Mutations in an antibody Fv designed against GH24670

The target was GH24670, a protein from Drosophilinae flies, and the sequence used may represent a single domain. The site was largely helical, mixing acidic and hydrophobic side chains, and extended onto strands and onto loops bearing glutamines and basic residues.

Target sequence: MSRYAYSDLILEAFIEFQRSMTMDEIVEYVAEMSDSSACEVRLQVDNTLTAAWLHGFVERDNDLYSLAQKVKRLPSDSNLAYR

Starting Fv: VH: EVQLVESGGGLIQPGGSLRLSCAASGLTKKFFAMSWVRQAPGKGLEWVSVIPPFDNTSYADSVKGRFTISRDNSKNTLYLQMNSLRAEDTAVYYCARNRRDDVSWGQGTLVTVSS VL: DIQMTQSPSSLSASVGDRVTITCQASQDIRSYLNWYQQKPGKAPKLLIYDADDLQTGVPSRFSGSGSGTDFTFTISSLQPEDIATYYCQQQYNPPWTFGQGTRLEIK

Structure prediction before any mutation:
């Protein structure tokens, strides 16, 4: 399993929700869109969001996540050297 | 191409109820945000309500407790249940499909609330 | 609630003129600001999203700028088909409020 799995689906969630989201909301979106359970995807979603937050792609306020201004994609294995 | 068609508008007396529908076609995503926006005759646009993916809904203060947004994803149809209608609810009601990078609009349906 | 204030409420300009409309938010909305064009009897049309990103198919004479609380919409060279009312809208937090609109006419 990729270190930065689901980055495209997580970005899509931010685009479709158009507000800050909790980890649980993002996990549910990724699970539904990948035909998986929340349990199956949670670790990878958490890892990707944490990397995105540490590298400035997302903002975190308590349990709420939002895209940083003008972000067009999130970290993935294919763009690991991007940051 | 996303297409949105509203229906269910008409003339109703104050205190009455109407249910608006918005049939969506051309949607390519499994989950999506949709909203209702209204425009009183000769006036500006007013946001009414939004239903994001997974139904965590929001309402303008002017309609809270009277209007309910809902949808049937199997039919790609958005609804607005309007209860306890008042004269100030008279407007063209638009449905919209909302993305951060795109907003598609229907052509609107007129609701007239008068005695 | 976030209040959006547009200026001016109406304006009249000649074909070829540069037209500028401003929008001020009552609090920081970052860049979550849309601009719409609405012609009489029609639904609004999205022109610009994220303050300065031009929607696909929108002529390049339209542009937007700004962030935070102060935003500007510009038509670089006014065309006859640009007669419309223009609205800003914030999509930072619900309620996703609109400005009151700017009615643009040709002299």

All structures and binding changes were computed from predicted interfaces, not measured. Numbering is sequential along each chain, and binder residues are marked VH or VL.

The first candidate carried VH Lys30→Leu in CDR-H1. The starting Fv could not be placed reliably on the target, so the lysine had no known partner. Predicted binding was weaker. The mutant's placement was also uncertain, leaving no contacts to explain the decline.

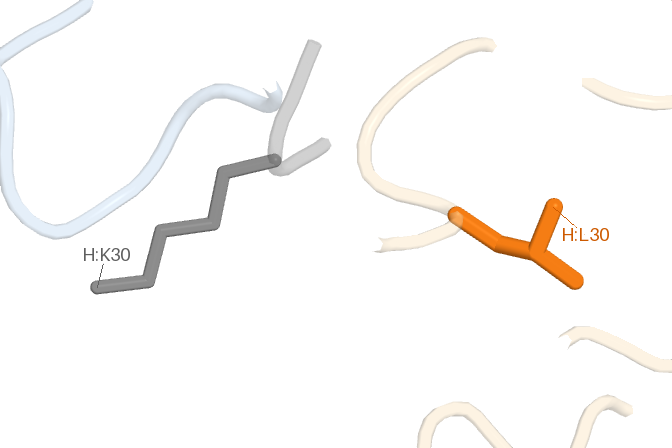
VH Lys30→Leu, with the old binder laid onto the new pose, the old side chain gray and the new one orange; target residues, blue in other close-ups, are too distant to appear. Dashes in these pictures mark polar contacts in a single prediction; the description keeps to bonds found in a majority of the models.

The second candidate combined VH Phe54→Leu/Arg100→Met, in CDR-H2 and CDR-H3, where neither original residue had assignable contacts. Predicted affinity increased, and this became the best design so far. In the now defined complex, VH Leu54 lay against target Phe17, Glu28, Tyr29 and Glu32, while VH Met100 packed against target Ile15 and shared a backbone-to-backbone hydrogen bond with it. Both nonpolar side chains plausibly suited these partly hydrophobic surfaces, but their contributions could not be separated.

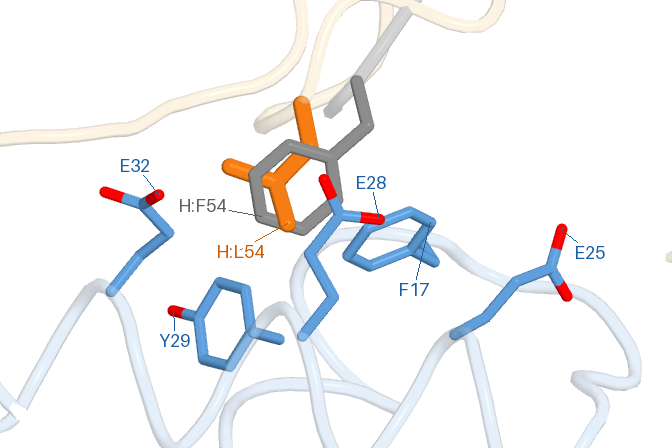
VH Phe54→Leu beside target Phe17, Glu25, Glu28, Tyr29 and Glu32.

Next came VH Phe32→Tyr/Pro53→Val. The CDR-H1 phenylalanine had only grazed target Glu16, whereas the CDR-H2 proline had rested on target Glu16, Phe17 and Tyr29. The pair was expected to reduce affinity and was dropped. No reliable pose remained, perhaps because the rigid proline had helped shape its loop.

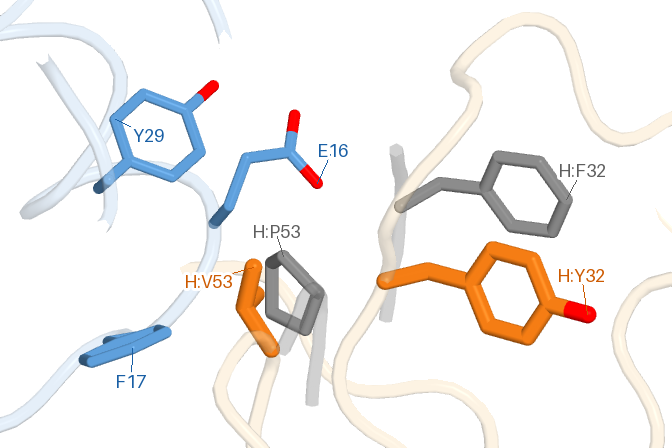
VH Phe32→Tyr/Pro53→Val with target Glu16, Phe17 and Tyr29.

VH Phe32→Val/Leu54→Lys replaced the same lightly engaged phenylalanine and the leucine lying on target Phe17, Glu28, Tyr29 and Glu32. This candidate was expected to be a much weaker binder, and its position on the target was unresolved. Despite the nearby glutamates, a charged lysine may have fitted poorly against the aromatic rings, although the valine could also have contributed.

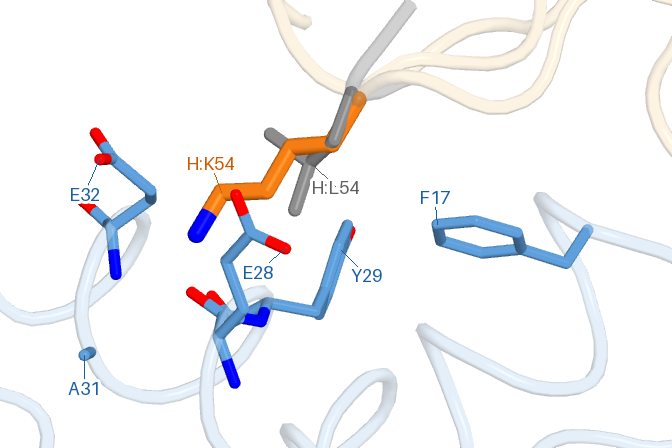
VH Leu54→Lys, laid onto the earlier pose, near target Phe17, Glu28, Tyr29 and Glu32.

VH Pro52→Tyr altered a CDR-H2 residue that touched target Phe17. The mutation was predicted to strengthen binding and was kept. The tyrosine maintained that contact and also reached target Arg19, suggesting that its larger ring covered more surface. Elsewhere, VL Arg30 came against target Gln69, while VL Pro94 left target Arg19.

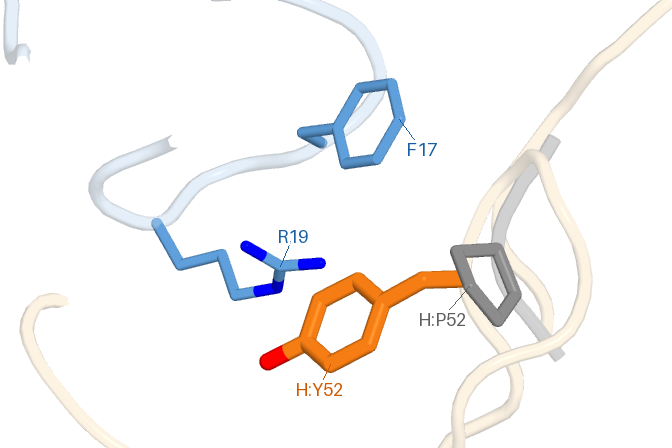
VH Pro52→Tyr with target Phe17 and Arg19.

VH Met100→Tyr exchanged the methionine that now contacted target Ile15 and Leu67 and still hydrogen-bonded to the isoleucine's backbone. Predicted affinity decreased sharply, and no dependable complex emerged. A flexible, unbranched side chain probably fitted this spot better than a bulky ring.

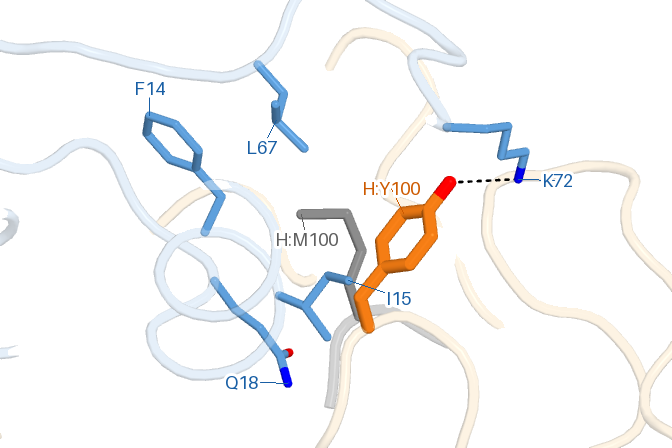
VH Met100→Tyr among target Phe14, Ile15, Gln18, Leu67 and Lys72.

In VH Tyr52→Thr/Arg97→Phe, the outgoing tyrosine had lain against target Phe17 and Arg19, and the CDR-H3 arginine had formed a salt bridge with target Glu16. Predicted binding was far weaker than for the best design so far. The Fv had no settled placement, which could reflect loss of the aromatic packing, the charge pair or both.

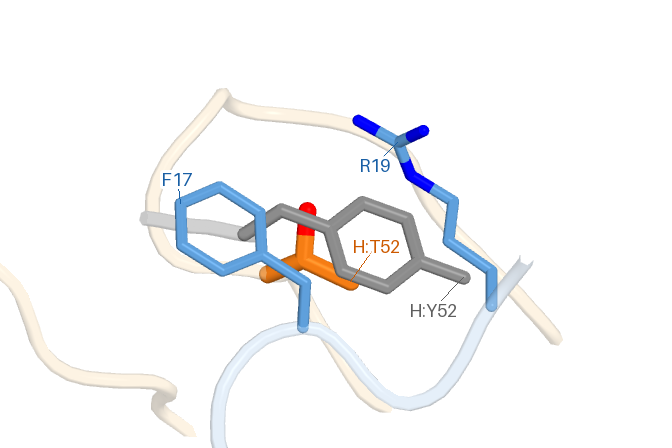
VH Tyr52→Thr next to target Phe17 and Arg19.

VH Arg99→Gly/VL Asp53→Ser involved both chains. The CDR-H3 arginine had packed along target Ile15 and Glu16, pairing with the latter's charge, and the CDR-L2 aspartate had formed salt bridges with target Lys70 and Lys72. These mutations were expected to reduce affinity greatly. The pose became uncertain, plausibly because complementary charges were removed and glycine loosened the loop.

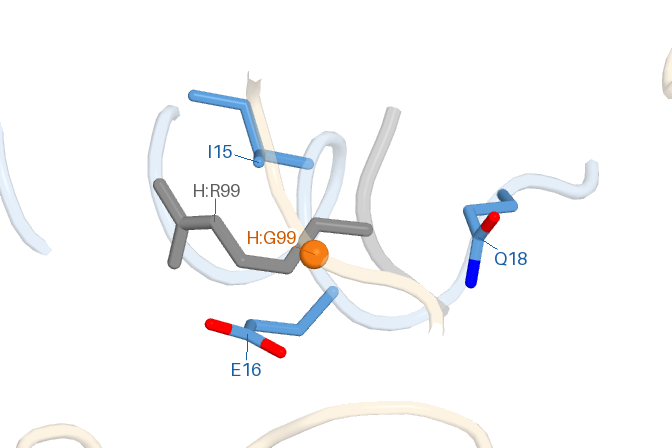
VH Arg99→Gly, laid onto the earlier pose, with target Ile15, Glu16 and Gln18.

The following candidate was VH Phe32→Tyr/VL Tyr32→Arg. The phenylalanine had brushed target Glu16, and the CDR-L1 tyrosine had hydrogen-bonded to the backbone of target Leu67. Predicted binding was much stronger, and both mutations were carried forward. Each new residue made the same contact as its predecessor, so the local contacts did not explain the gain. Elsewhere, VH Pro53 and Leu54 regained target Tyr29 and VL Pro94 returned to target Arg19, while VH Lys30 lost a salt bridge to target Glu32 and VH Phe31 left target Tyr29. The interface may have settled more favorably overall, but neither mutation could be credited alone.

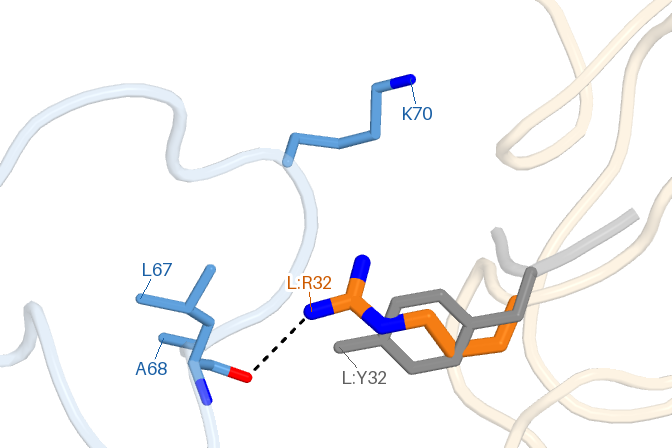
VL Tyr32→Arg with target Leu67, Ala68 and Lys70.

VL Gln91→Arg changed a CDR-L3 residue that both hydrogen-bonded to and packed against target Gln18. Predicted affinity was essentially unchanged, and the mutation was not adopted. Arginine preserved the hydrogen bond without the packing, suggesting that either polar side chain could serve.

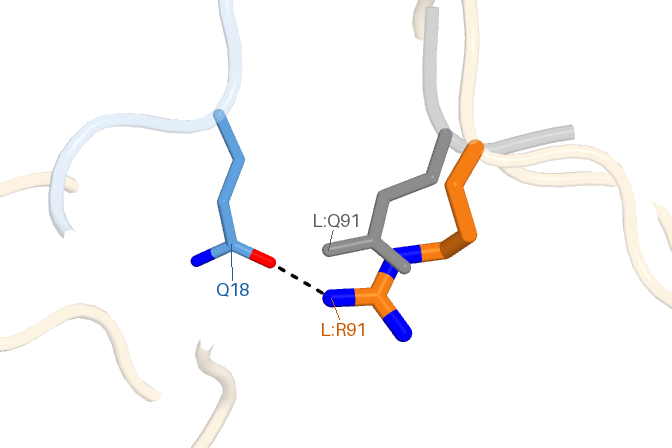
VL Gln91→Arg beside target Gln18.

In CDR-H3, VH Asn98→Lys replaced a residue joined to target Gln18 by a backbone hydrogen bond. It was predicted to weaken binding substantially. The lysine made only glancing contact with that glutamine. The backbone bond from VH Met100 to target Ile15 also disappeared, as did the salt bridge from VL Asp50 to target Lys70. The compact asparagine may therefore have supported a loop shape on which other contacts depended.

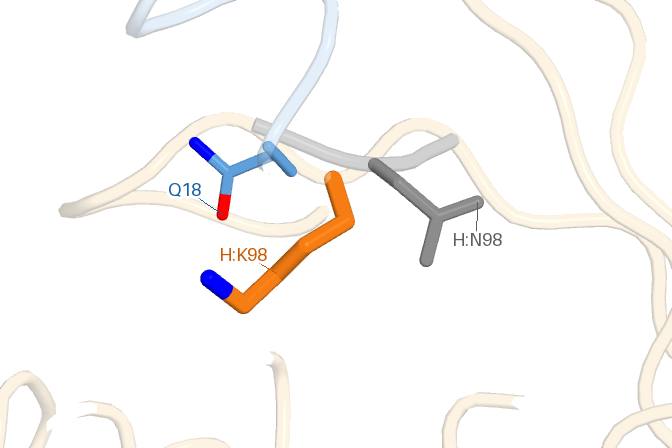
VH Asn98→Lys beside target Gln18.

VH Asn98→Tyr/VL Asp53→Ala substituted the same asparagine, along with the aspartate paired with target Lys70 and Lys72. Predicted affinity decreased steeply. The Fv adopted a different pose, in which neither new residue touched the target consistently. Extra bulk in CDR-H3 and the missing negative charge were both plausible causes.

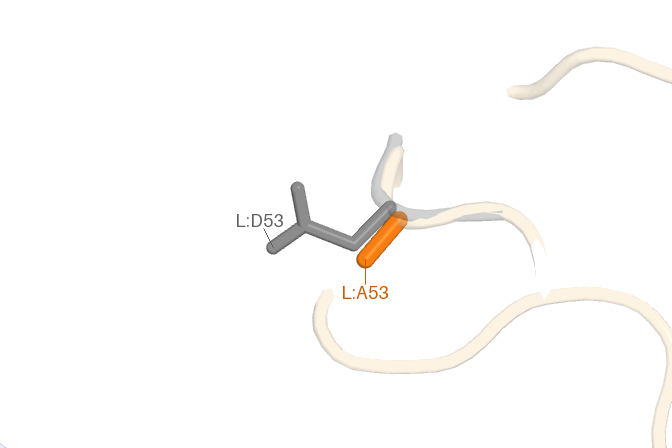
VL Asp53→Ala, with the old binder laid onto the new pose and no target residue near enough to draw.

VL Trp96→Ser exchanged a CDR-L3 ring that lay against target Gln18 for a small polar side chain. Predicted binding was about the same, and the tryptophan was retained. Serine made no persistent target contact, implying that the ring's packing contributed little.

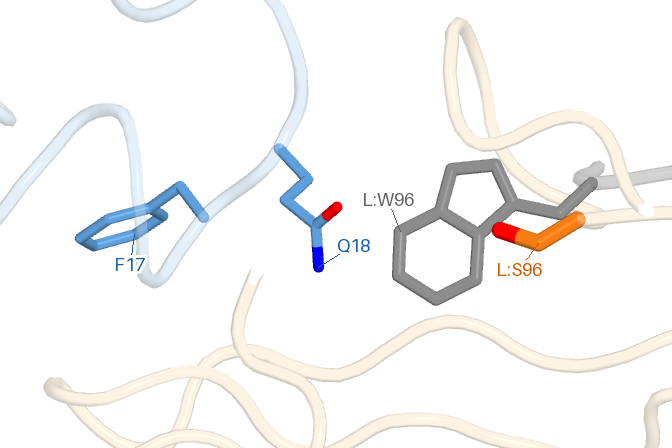
VL Trp96→Ser with target Phe17 and Gln18.

VH Leu54→Phe restored the starting residue where leucine contacted target Phe17, Glu28, Tyr29 and Glu32. The reversion was expected to enhance affinity and became the best design so far. Phenylalanine kept these partners, except that it reached target Glu25 in place of Glu32. VH Lys29 met target Glu16, VH Lys30 recovered its salt bridge to target Glu32, and VH Phe31 returned to target Tyr29. Meanwhile, VH Tyr52 lost target Phe17, and VH Pro53 lost target Glu16 and Tyr29. An aromatic ring probably matched this aromatic patch better. The result also hinted that VH Met100 had driven the second candidate's gain, although the surrounding sequence had since changed.

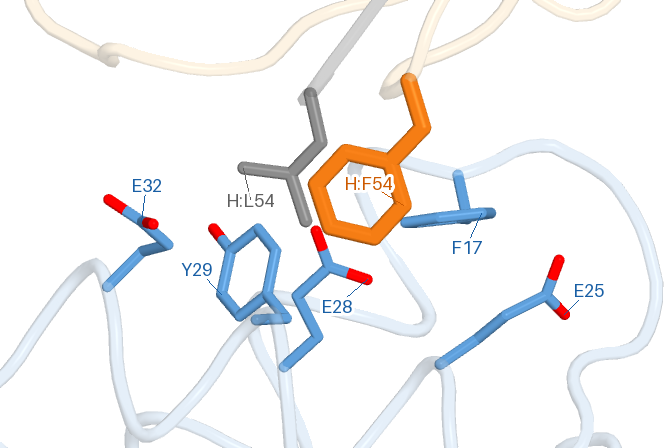
VH Leu54→Phe among target Phe17, Glu25, Glu28, Tyr29 and Glu32.

VH Arg99→Val/VL Tyr49→Phe altered the arginine that lay along target Ile15 and formed a salt bridge with target Glu16, together with a framework tyrosine lacking any stable target contact. The candidate was expected to be a far weaker binder. Valine held only target Ile15, and the phenylalanine remained unengaged. VH Tyr52 and Phe54 regained target Phe17 and Glu32, respectively, but VH Lys29, Lys30 and Ala33 lost their respective contacts with target Glu16, Glu32 and Gln18. Loss of the arginine's salt bridge was the likeliest cause, consistent with the earlier glycine candidate, though neither mutation was tested alone.

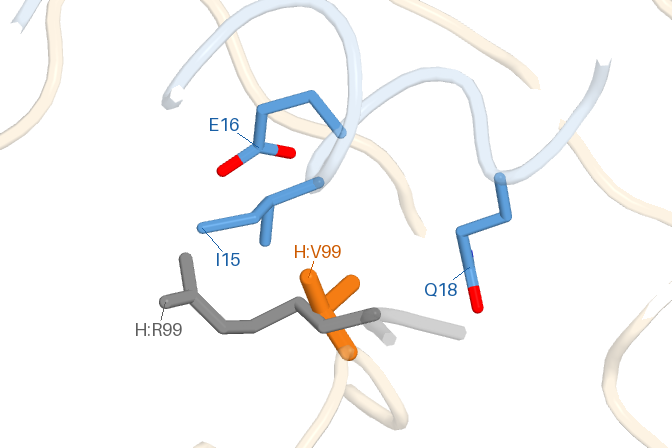
VH Arg99→Val with target Ile15, Glu16 and Gln18.

The best design overall was the one produced by the VH Leu54→Phe reversion. It differed from the start by VH Phe32→Tyr/Pro52→Tyr/Arg100→Met and VL Tyr32→Arg, and it had much stronger predicted binding and a confidently modelled interface.

Final Fv: VH: EVQLVESGGGLIQPGGSLRLSCAASGLTKKFYAMSWVRQAPGKGLEWVSVIYPFDNTSYADSVKGRFTISRDNSKNTLYLQMNSLRAEDTAVYYCARNRMDDVSWGQGTLVTVSS VL: DIQMTQSPSSLSASVGDRVTITCQASQDIRSRLNWYQQKPGKAPKLLIYDADDLQTGVPSRFSGSGSGTDFTFTISSLQPEDIATYYCQQQYNPPWTFGQGTRLEIK

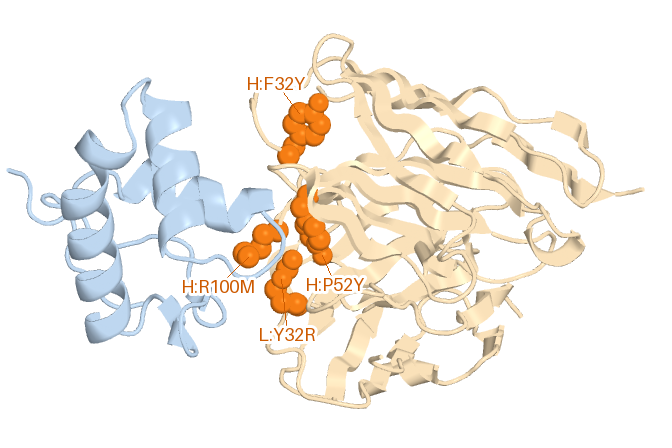
The final complex, with the target pale blue, the binder pale orange and side chains that differ from the start as orange spheres.

Overall, the predictions favored nonpolar packing flanked by complementary charges. The preferred packing residues were aromatic VH Phe54 against target Phe17 and Tyr29, aromatic VH Tyr52 against target Gln18 and Arg19, and flexible VH Met100 against target Ile15 and Leu67, supported by VH Phe31 and Pro53. Basic side chains met the acidic helices, with VH Arg97 and Arg99 at target Glu16, VH Lys29 at target Glu12 and VH Lys30 at target Glu32. Acidic VL Asp50, Asp52 and Asp53 engaged target Lys70, the last also reaching target Lys72. VL Arg32, favored jointly with VH Tyr32, ended up hydrogen-bonded to target Gln18, whose partners VL Gln91 and Trp96 tolerated the substitutions tried. The predictions disfavored larger residues in place of VH Asn98 and tyrosine in place of VH Met100. On the evidence of paired mutations, they also argued against removing VH Pro53, putting lysine at VH position 54, or neutralizing VH Arg97, VH Arg99 or VL Asp53.